Engineer: A glutamate sits on a helix of RelE4, a toxin from Phyllobacteriaceae, with leucines for neighbours and a nanobody modelled against it.

The target sequence is MRLRYTLPALADLEGILDHIAAESPSAAKKVAKRIKVITELLQRHPEVGRLTDEDGIRRINTRPYPYLIFYEHGGDEVVIHAVRHGARDPADMQGYGGS

The starting nanobody is QVQLQESGGGLVQPGGSLRLSCAASGLDVITNTMGWFRQAPGKEREFVAMIKPVRGKTDYADSVKGRFTISRDNGKNTVYLQMDSLKPEDTAVYYCAAASPLLVGIMKPEDVDSWGQGTQVTVSS

Backbone model:
């Protein structure tokens, strides 16, 4: 399938990658590579992500990284709508309360 | 099908200027990483300039900084390379290149998803 990013999704990616690169350019490259691998998987197997509450929108994680990719597919196209931090708070609010 | 068509090359005297154009089809220049490479006879293809998607952050090879400017016109789906203060060393075939919006760092030939056919720039001494 064809892969397309919305402008909001590209803005999300730019923000994420710039933030990481400010601390470690090599870490930003690794995250970008992982996102590329996942989006290439979506082009071949667009149904691997979990359905969300929004009609037709699926999500897939970027393990080992804490980002979620939100996308839809149809008409021979995968459209990336957003890339968001999972439940992780950038201020270290992702506690160890359970383990 | 992605196609990149360069134009604007030619013969110019040292110190002169040229503006190259790359008309794109099958992709949008605002949502892809776009760049220019060049190849002189007997040399490897080398990076010249790139512009990142959306906010349009630019990067240049050291040899062209301050002389060349990459830009784009999203309405015409076209990328430009303004080349000022041209030197004989700038003589090469110039190629438009498109790469993933996920590219981190400077574009390398291995990162390029689509190439143009090239346009000749000759700076005669």
């Amino acid at each position: 399938m064809r892969l397309r990013y919305t402008l909001p999704a590209l803005a999300d990616l730019e923000g994420i990658l710039d933030h990481i690169a400010a601390e470690s350019p090599s870490a930003a490259k690794k995250v970008a590579k992982r996102i590329k691998v996942i989006t290439e998987l979506l082009q071949r197997h667009p149904e691997v992500g979990r359905l969300t509450d929004e009609d037709g929108i699926r999500r897939i994680n970027t393990r080992p990284y804490p980002y979620l990719i939100f996308y839809e597919h149809g008409g021979d196209e995968v459209v990336i709508h957003a890339v968001r931090h999972g439940a992780r708070d950038p201020a270290d609010m992702q506690g160890y309360g359970g383990s | 099908q992605v196609q990149l068509q360069e134009s604007g090359g030619g013969l110019v005297q040292p110190g002169g200027s040229l503006r190259l154009s790359c008309a794109a089809s099958g992709l949008d220049v605002i949502t892809n990483t776009m760049g220019w490479f060049r190849q002189a006879p007997g040399k490897e293809r080398e990076f010249v300039a790139m512009i990142k998607p959306v906010r349009g952050k630019t990067d240049y090879a050291d040899s062209v900084k301050g002389r060349f400017t990459i830009s784009r016109d999203n309405g015409k789906n076209t990328v430009y390379l303004q080349m000022d203060s041209l030197k004989p060393e700038d003589t090469a075939v110039y190629y438009c290149a498109a790469a993933s919006p996920l590219l981190v760092g400077i574009m390398k030939p291995e990162d390029v998803d689509s190439w143009g056919q090239g346009t000749q720039v000759t700076v005669s001494s």

How do they meet?

Analyst: Every complex here is a computed structure, and every effect on binding is judged from those models, with nothing measured. Nanobody numbering simply follows the sequence. The glutamate is the target's E14, which forms a salt bridge with the binder's R55 in CDR2. Binder residues I30 and T31 in CDR1, and V54 in CDR2, cover the target's L7 and L10. In CDR3, P101 rests against target Y5 and L10, L102 against L13, I35 and K36, and V104 against L17, A28 and K29. This design is the reference until something improves on it.

Engineer: The first round changes the binder with R55L and L102W. What happens?

Analyst: The pair is predicted to be strongly deleterious. Leucine cannot keep the salt bridge to target E14, and tryptophan may crowd the space by L13, I35 and K36. No reliable complex emerges, so both explanations are guesses.

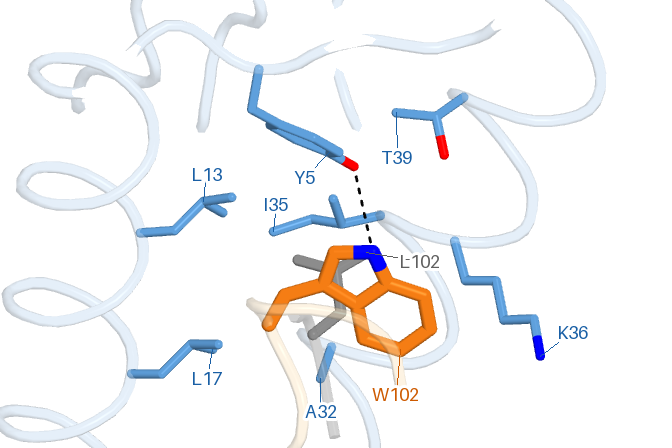
L102W near target L13, I35 and K36, with the old side chain gray, the new one orange and target residues blue. Dashes in these pictures mark polar contacts in a single prediction; the text counts only contacts that most of the models share.

Engineer: What about T31R with P53A?

Analyst: That is predicted to be beneficial, and it becomes the reference. Threonine met only target L10, while R31 lies along L7 and L10 and hydrogen-bonds to the backbone of Y5, despite the nearby positive charge of target R4. P53 hardly reached the target, but A53 makes a backbone hydrogen bond to E14, plausibly using the amide hydrogen that proline lacks. Binder R55 trades its salt bridge for another such bond, and P101 loses contact with Y5. The two changes share the credit.

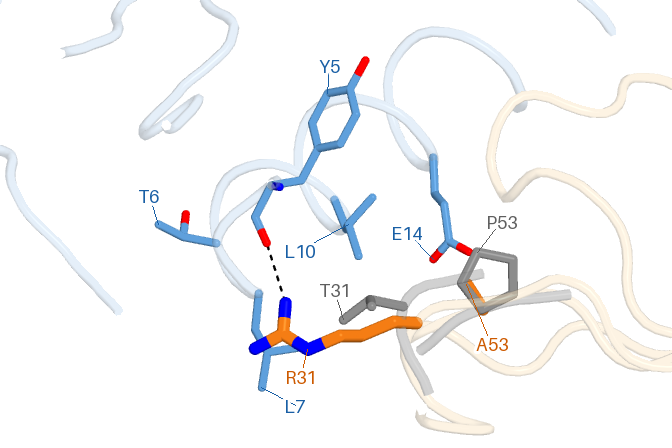
T31R and P53A with target Y5, L7, L10 and E14.

Engineer: And tyrosine at both places, R31Y and A53Y?

Analyst: The prediction is strongly deleterious, with no dependable binding arrangement. A large ring at binder position 53 may keep the backbone away from target E14, and tyrosine may not reproduce R31's bond to Y5.

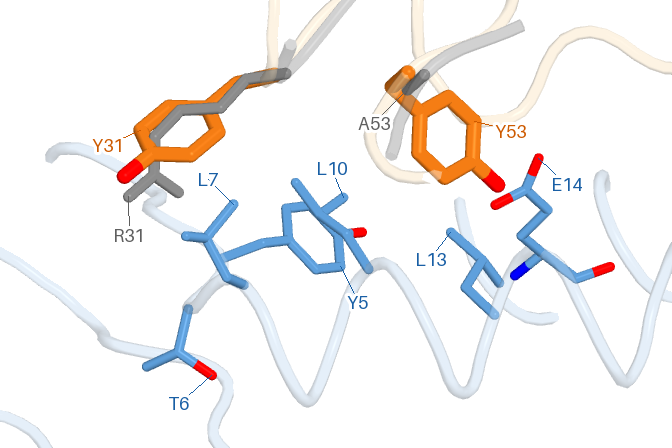
R31Y and A53Y beside target Y5, L7, L10 and E14.

Engineer: How do V54N and L102Y fare?

Analyst: They are predicted to be deleterious. N54 gives up valine's contact with target L7 and hydrogen-bonds to E14. Y102 extends beyond L13 to Y5, A32, I35 and K36, and bonds to T39. Binder R55 regains its salt bridge, but A53 loses its backbone bond to E14, which may matter more than all those additions.

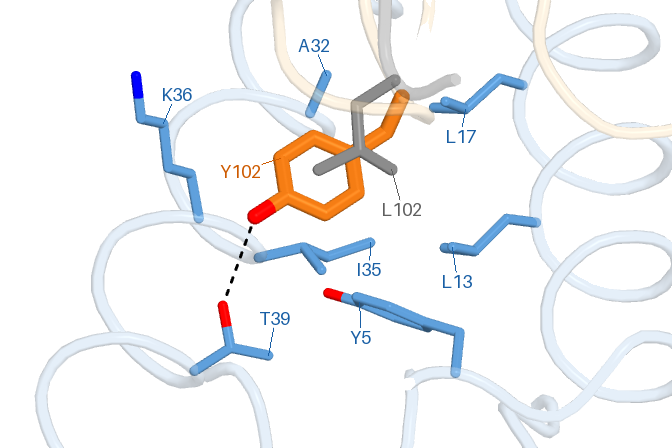
L102Y among target Y5, L13, A32, I35, K36 and T39.

Engineer: Take R31F with R55Q.

Analyst: This round is predicted to be deleterious. F31 still covers target L7 and L10, but its ring cannot hydrogen-bond to Y5. Q55 keeps the backbone bond to E14 while losing arginine's packing there. Escaping the like charge of target R4 apparently does not compensate.

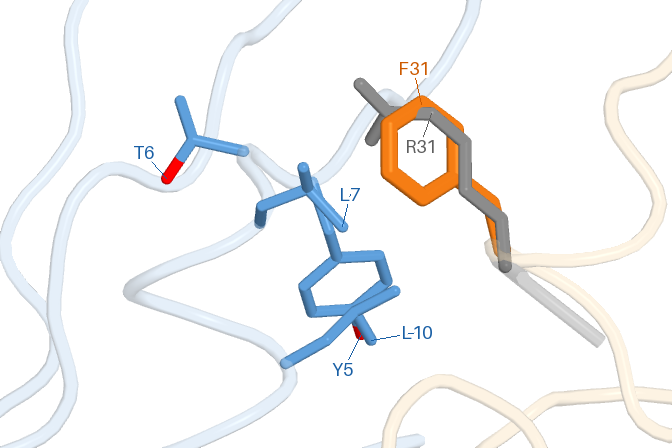
R31F next to target Y5, L7 and L10.

Engineer: What do R31V and A53P do?

Analyst: Their predicted effect is deleterious. The short valine reaches only target L10, leaving L7 and the Y5 bond behind. With proline restored, binder positions 53 and 55 both lose their backbone bonds to E14. This largely undoes what the reference gained.

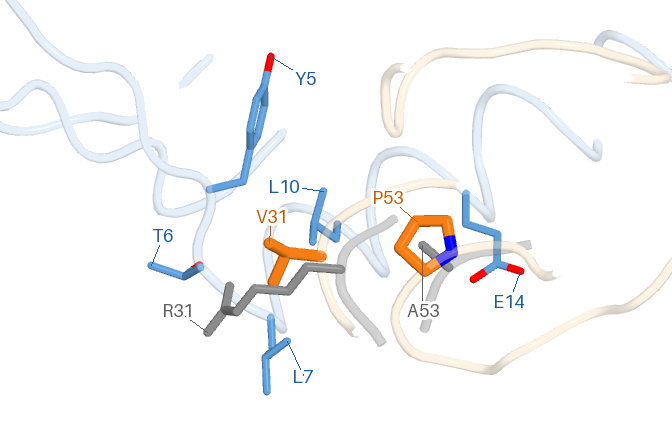
R31V and A53P with target Y5, L7, L10 and E14.

Engineer: Next come K52N and A53K.

Analyst: Together they are predicted to be strongly deleterious. In the reference, binder K52 forms a salt bridge with target D18, which neutral asparagine cannot replace. Lysine may also be too long for position 53, although the complex is too uncertain to show that.

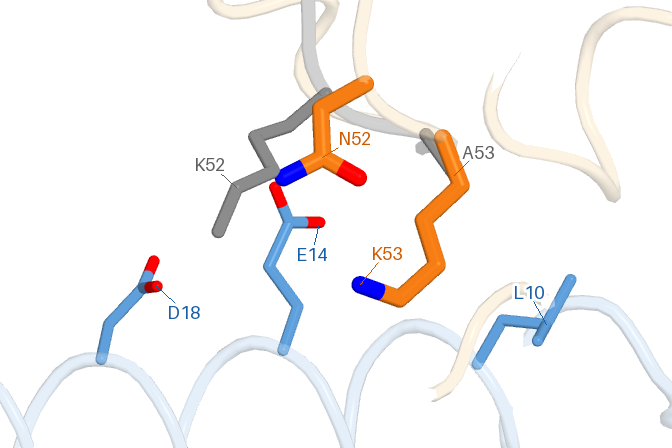
K52N and A53K near target L10, E14 and D18.

Engineer: Suppose R31V is paired with P101F.

Analyst: That combination is predicted to be deleterious. Proline touched only target L10, whereas F101 spreads over Y5, L10 and L13, a greasy patch that chemically suits a ring. But V31 again loses L7 and the Y5 bond, which could mask any gain.

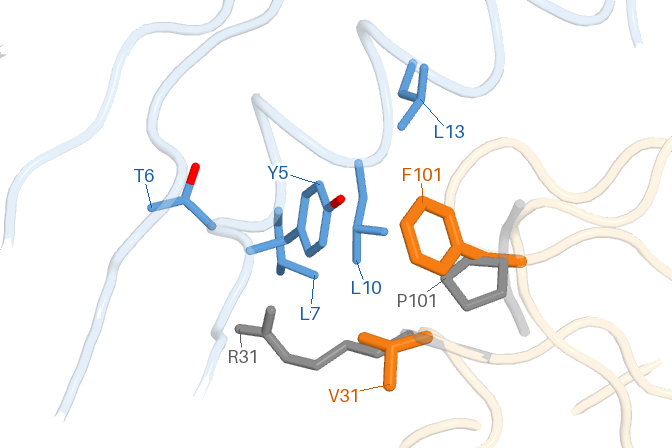
R31V and P101F against target Y5, L7, L10 and L13.

Engineer: What of V54I and R55E?

Analyst: They are predicted to be strongly deleterious, and the nanobody finds no trustworthy placement. Isoleucine adds a little bulk where valine met target L7 and L10. The likelier problem is glutamate, which would bring negative charge up against the target's own E14.

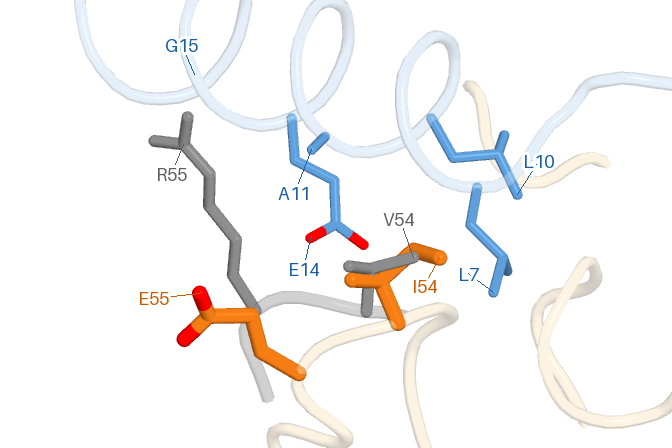
V54I and R55E beside target L7, L10, A11 and E14.

Engineer: And A53S with P101F?

Analyst: Strongly deleterious is the prediction. S53 keeps the backbone bond to target E14 and adds one through its hydroxyl, while F101 again covers Y5, L10 and L13. Yet the nanobody shifts, and its R31 moves away from target R4. The contacts look favorable and do not explain the decline.

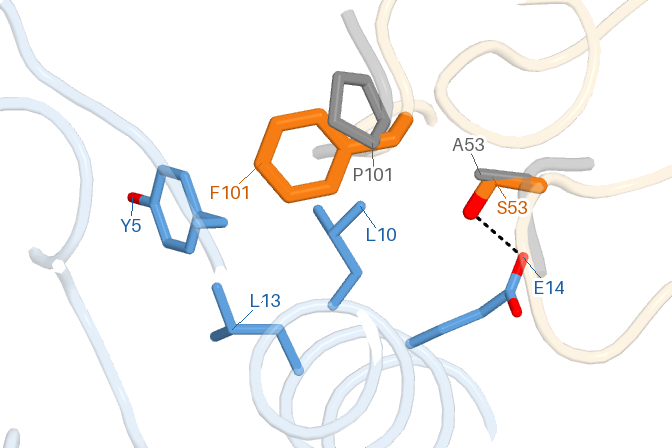
A53S and P101F with target Y5, L10, L13 and E14.

Engineer: How about R31S and V54Q?

Analyst: These are predicted to be deleterious. Serine only grazes target L7 and L10 and misses the Y5 bond. Q54 keeps valine's contacts with both leucines and adds A11 and E14, but binder A53 loses its backbone bond to E14. As with asparagine, a polar side chain at 54 may disturb its neighbour.

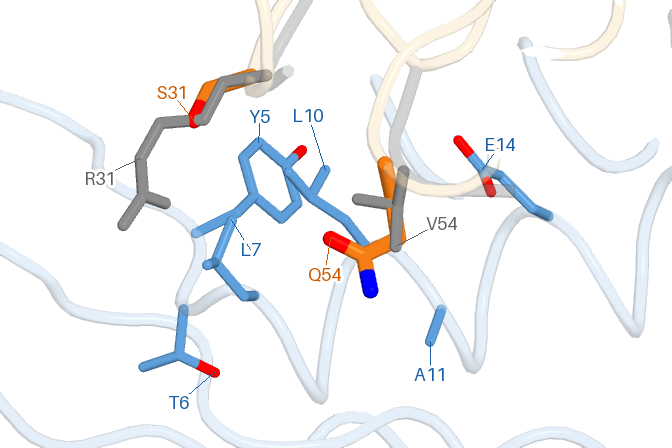
R31S and V54Q near target Y5, L7, L10, A11 and E14.

Engineer: R55K and L102I are conservative changes. What is their effect?

Analyst: It is predicted to be strongly deleterious. Lysine preserves the charge beside target E14, and isoleucine the hydrophobicity beside L13, yet no credible complex forms. Shape may matter, since isoleucine branches closer to the backbone than leucine does, but there are no new contacts to judge by.

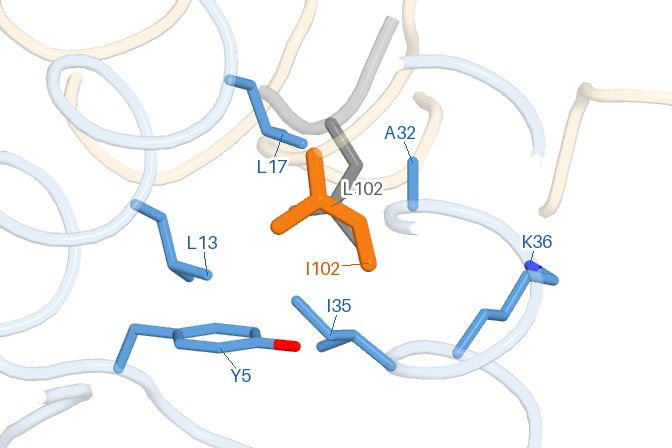
L102I facing target L13, L17, A32 and K36.

Engineer: Then L102I with A53T?

Analyst: This too is predicted to be strongly deleterious. I102 keeps target L13 and adds K36, and T53 bonds to E14 through both backbone and hydroxyl. The contacts offer no explanation. Still, both serine and threonine at 53 have now appeared in much poorer designs, as has isoleucine at 102 twice.

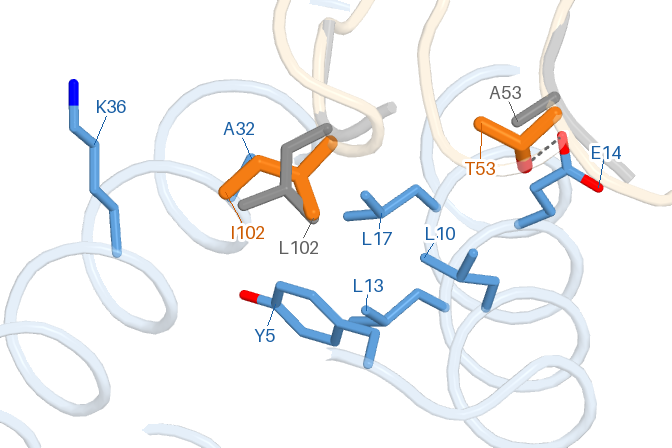
A53T and L102I with target L13, E14 and K36.

Engineer: Consider P101W and V104A.

Analyst: The predictions rate them strongly deleterious and give no settled arrangement. Tryptophan may be too broad for the patch around target L10, while alanine probably gives up some of valine's packing against A28 and K29.

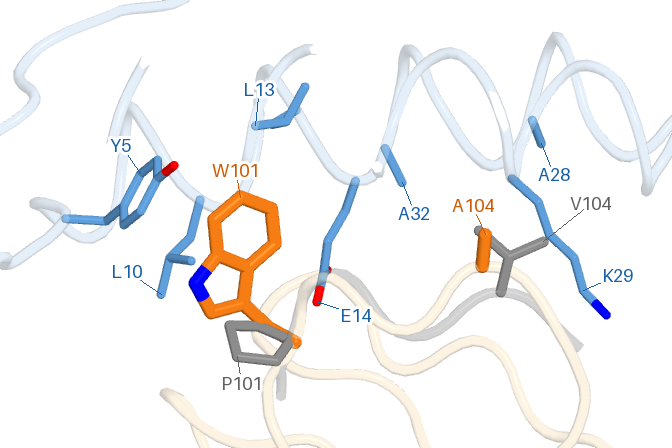
P101W and V104A near target Y5, L10, L13, A28 and K29.

Engineer: What happens with R55H and V104W?

Analyst: That round is predicted to be strongly deleterious as well. Histidine puts a ring beside target E14, and tryptophan needs far more room than valine against A28 and K29. Crowding is plausible, but the model is too uncertain to locate it.

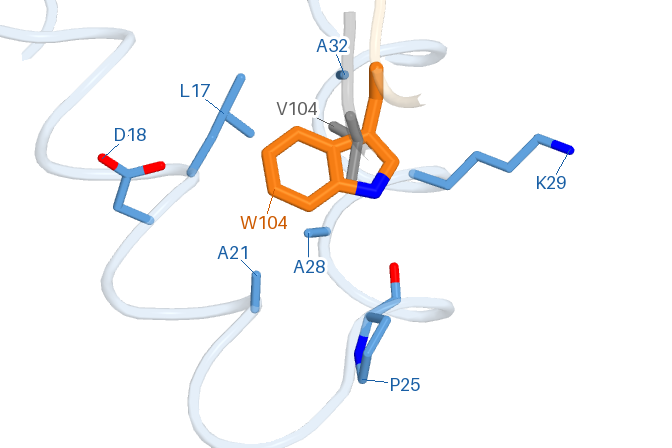
V104W by target L17, P25, A28 and K29.

Engineer: And R55G with P101F?

Analyst: The pair is predicted to be beneficial and becomes the new reference. G55 loses arginine's packing on target E14 but keeps the backbone bond. Binder V54 gains a backbone bond to E14 too, and K52 now packs against it. Glycine's flexibility may let the loop close around the carboxylate. Meanwhile F101 extends proline's contact from L10 to Y5 and L13. P101F also appeared in two poorer designs, so its effect seems to depend on its partner, and neither change earns the credit alone.

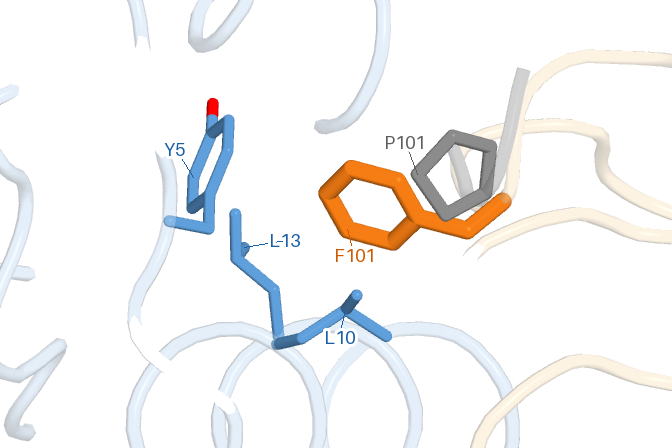
P101F against target Y5, L10 and L13.

Engineer: From there, what do V29I and V104I do?

Analyst: They are predicted to be neutral, so the reference stands. Binder position 29 makes no lasting target contact with either side chain. I104 retains target A28 and K29 and adds L17 and P25. There seems to be room for one more carbon, with no clear reward.

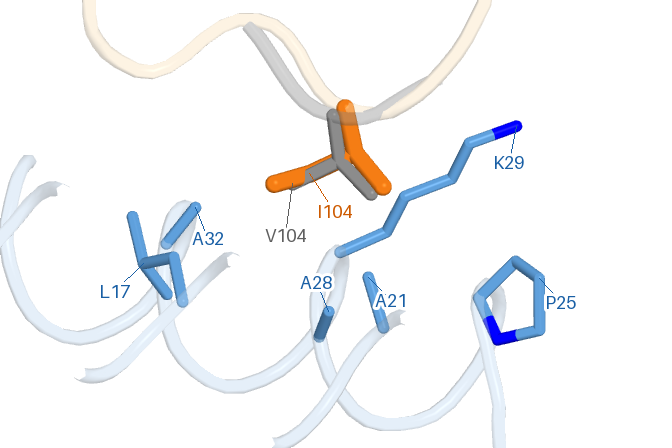
V104I among target L17, P25, A28 and K29.

Engineer: How do F101I and L102Y compare?

Analyst: They are predicted to be deleterious. I101 meets the same target residues as phenylalanine. L102 only brushed L13, L17 and A32, whereas Y102 packs against Y5, L13, I35 and K36 and hydrogen-bonds to Y5 and T39. However, binder K52 loses its packing on E14, and V54 its backbone bond. Both designs with Y102 lose a backbone bond to E14, suggesting that extra contact in CDR3 can come at CDR2's expense.

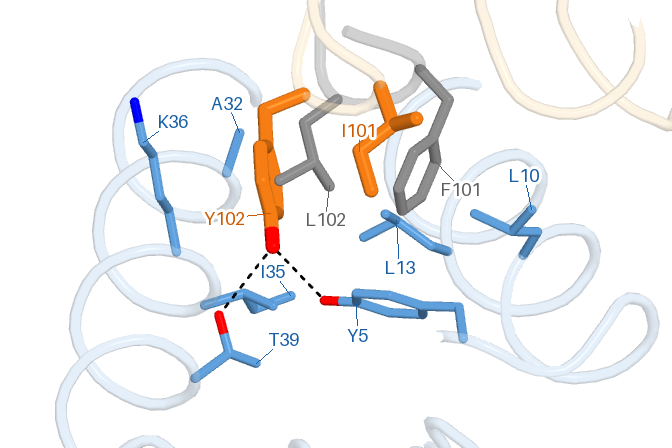
F101I and L102Y with target Y5, L10, L13, I35, K36 and T39.

Engineer: And I30F with V104F?

Analyst: A strongly deleterious effect is predicted, with no convincing complex. Binder I30 only skimmed target L7, and V104 sat against A28 and K29. Either ring could be too bulky, and trouble at 104 would fit the earlier tryptophan result.

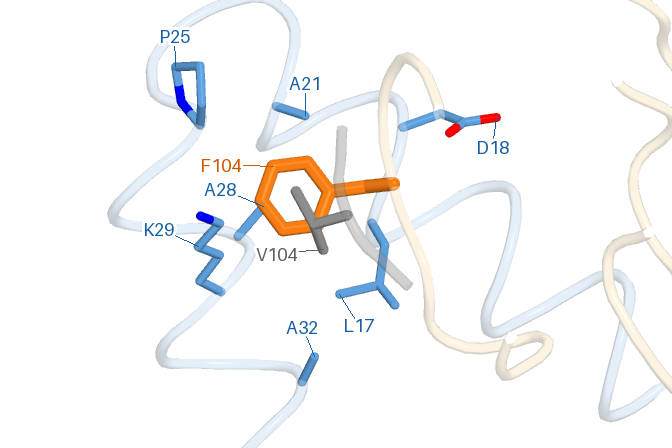
V104F near target L17, P25, A28 and K29.

Engineer: Which design comes out best overall?

Analyst: The one carrying T31R, P53A, R55G and P101F. It is predicted to be far better than the start, though confidence in its modelled interface is only moderate.

Its sequence is QVQLQESGGGLVQPGGSLRLSCAASGLDVIRNTMGWFRQAPGKEREFVAMIKAVGGKTDYADSVKGRFTISRDNGKNTVYLQMDSLKPEDTAVYYCAAASFLLVGIMKPEDVDSWGQGTQVTVSS

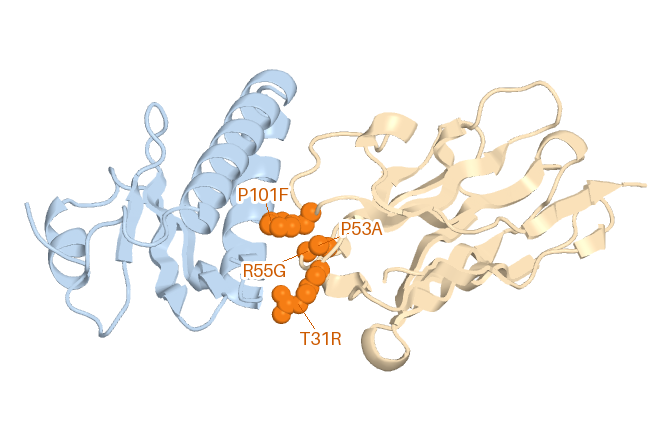
The whole final complex, with the target pale blue, the binder pale orange and the side chains that differ from the start as orange spheres.

Engineer: So what does this target want from a binder?

Analyst: The predictions favor a CDR2 backbone that wraps target E14, with hydrogen bonds from binder positions 53, 54 and 55. That goes with a small alanine, a compact hydrophobic valine against L10 and A11, and a glycine. Lysines at binder positions 52 and 57 supply positive charge for target D18.

On the hydrophobic side, they favor arginine at 31, long enough to cover target L7 and L10 and bond to the Y5 backbone. Phenylalanine at 101 covers Y5, L10 and L13, at least in combination with G55. Leucine remains the choice at 102, and valine or isoleucine suits 104, against A28 and K29. Two like-charge pairings persist, binder R31 near target R4 and binder K108 near target K29.

The predictions disfavor proline or anything larger than alanine at 53, polar side chains at 54, negative charge at 55, tryptophan at 101, and aromatic rings at 102 or 104. Since changes always come in pairs, each of these is an inference. Above all, they disfavor gaining side-chain contacts at the cost of the backbone bonds to E14.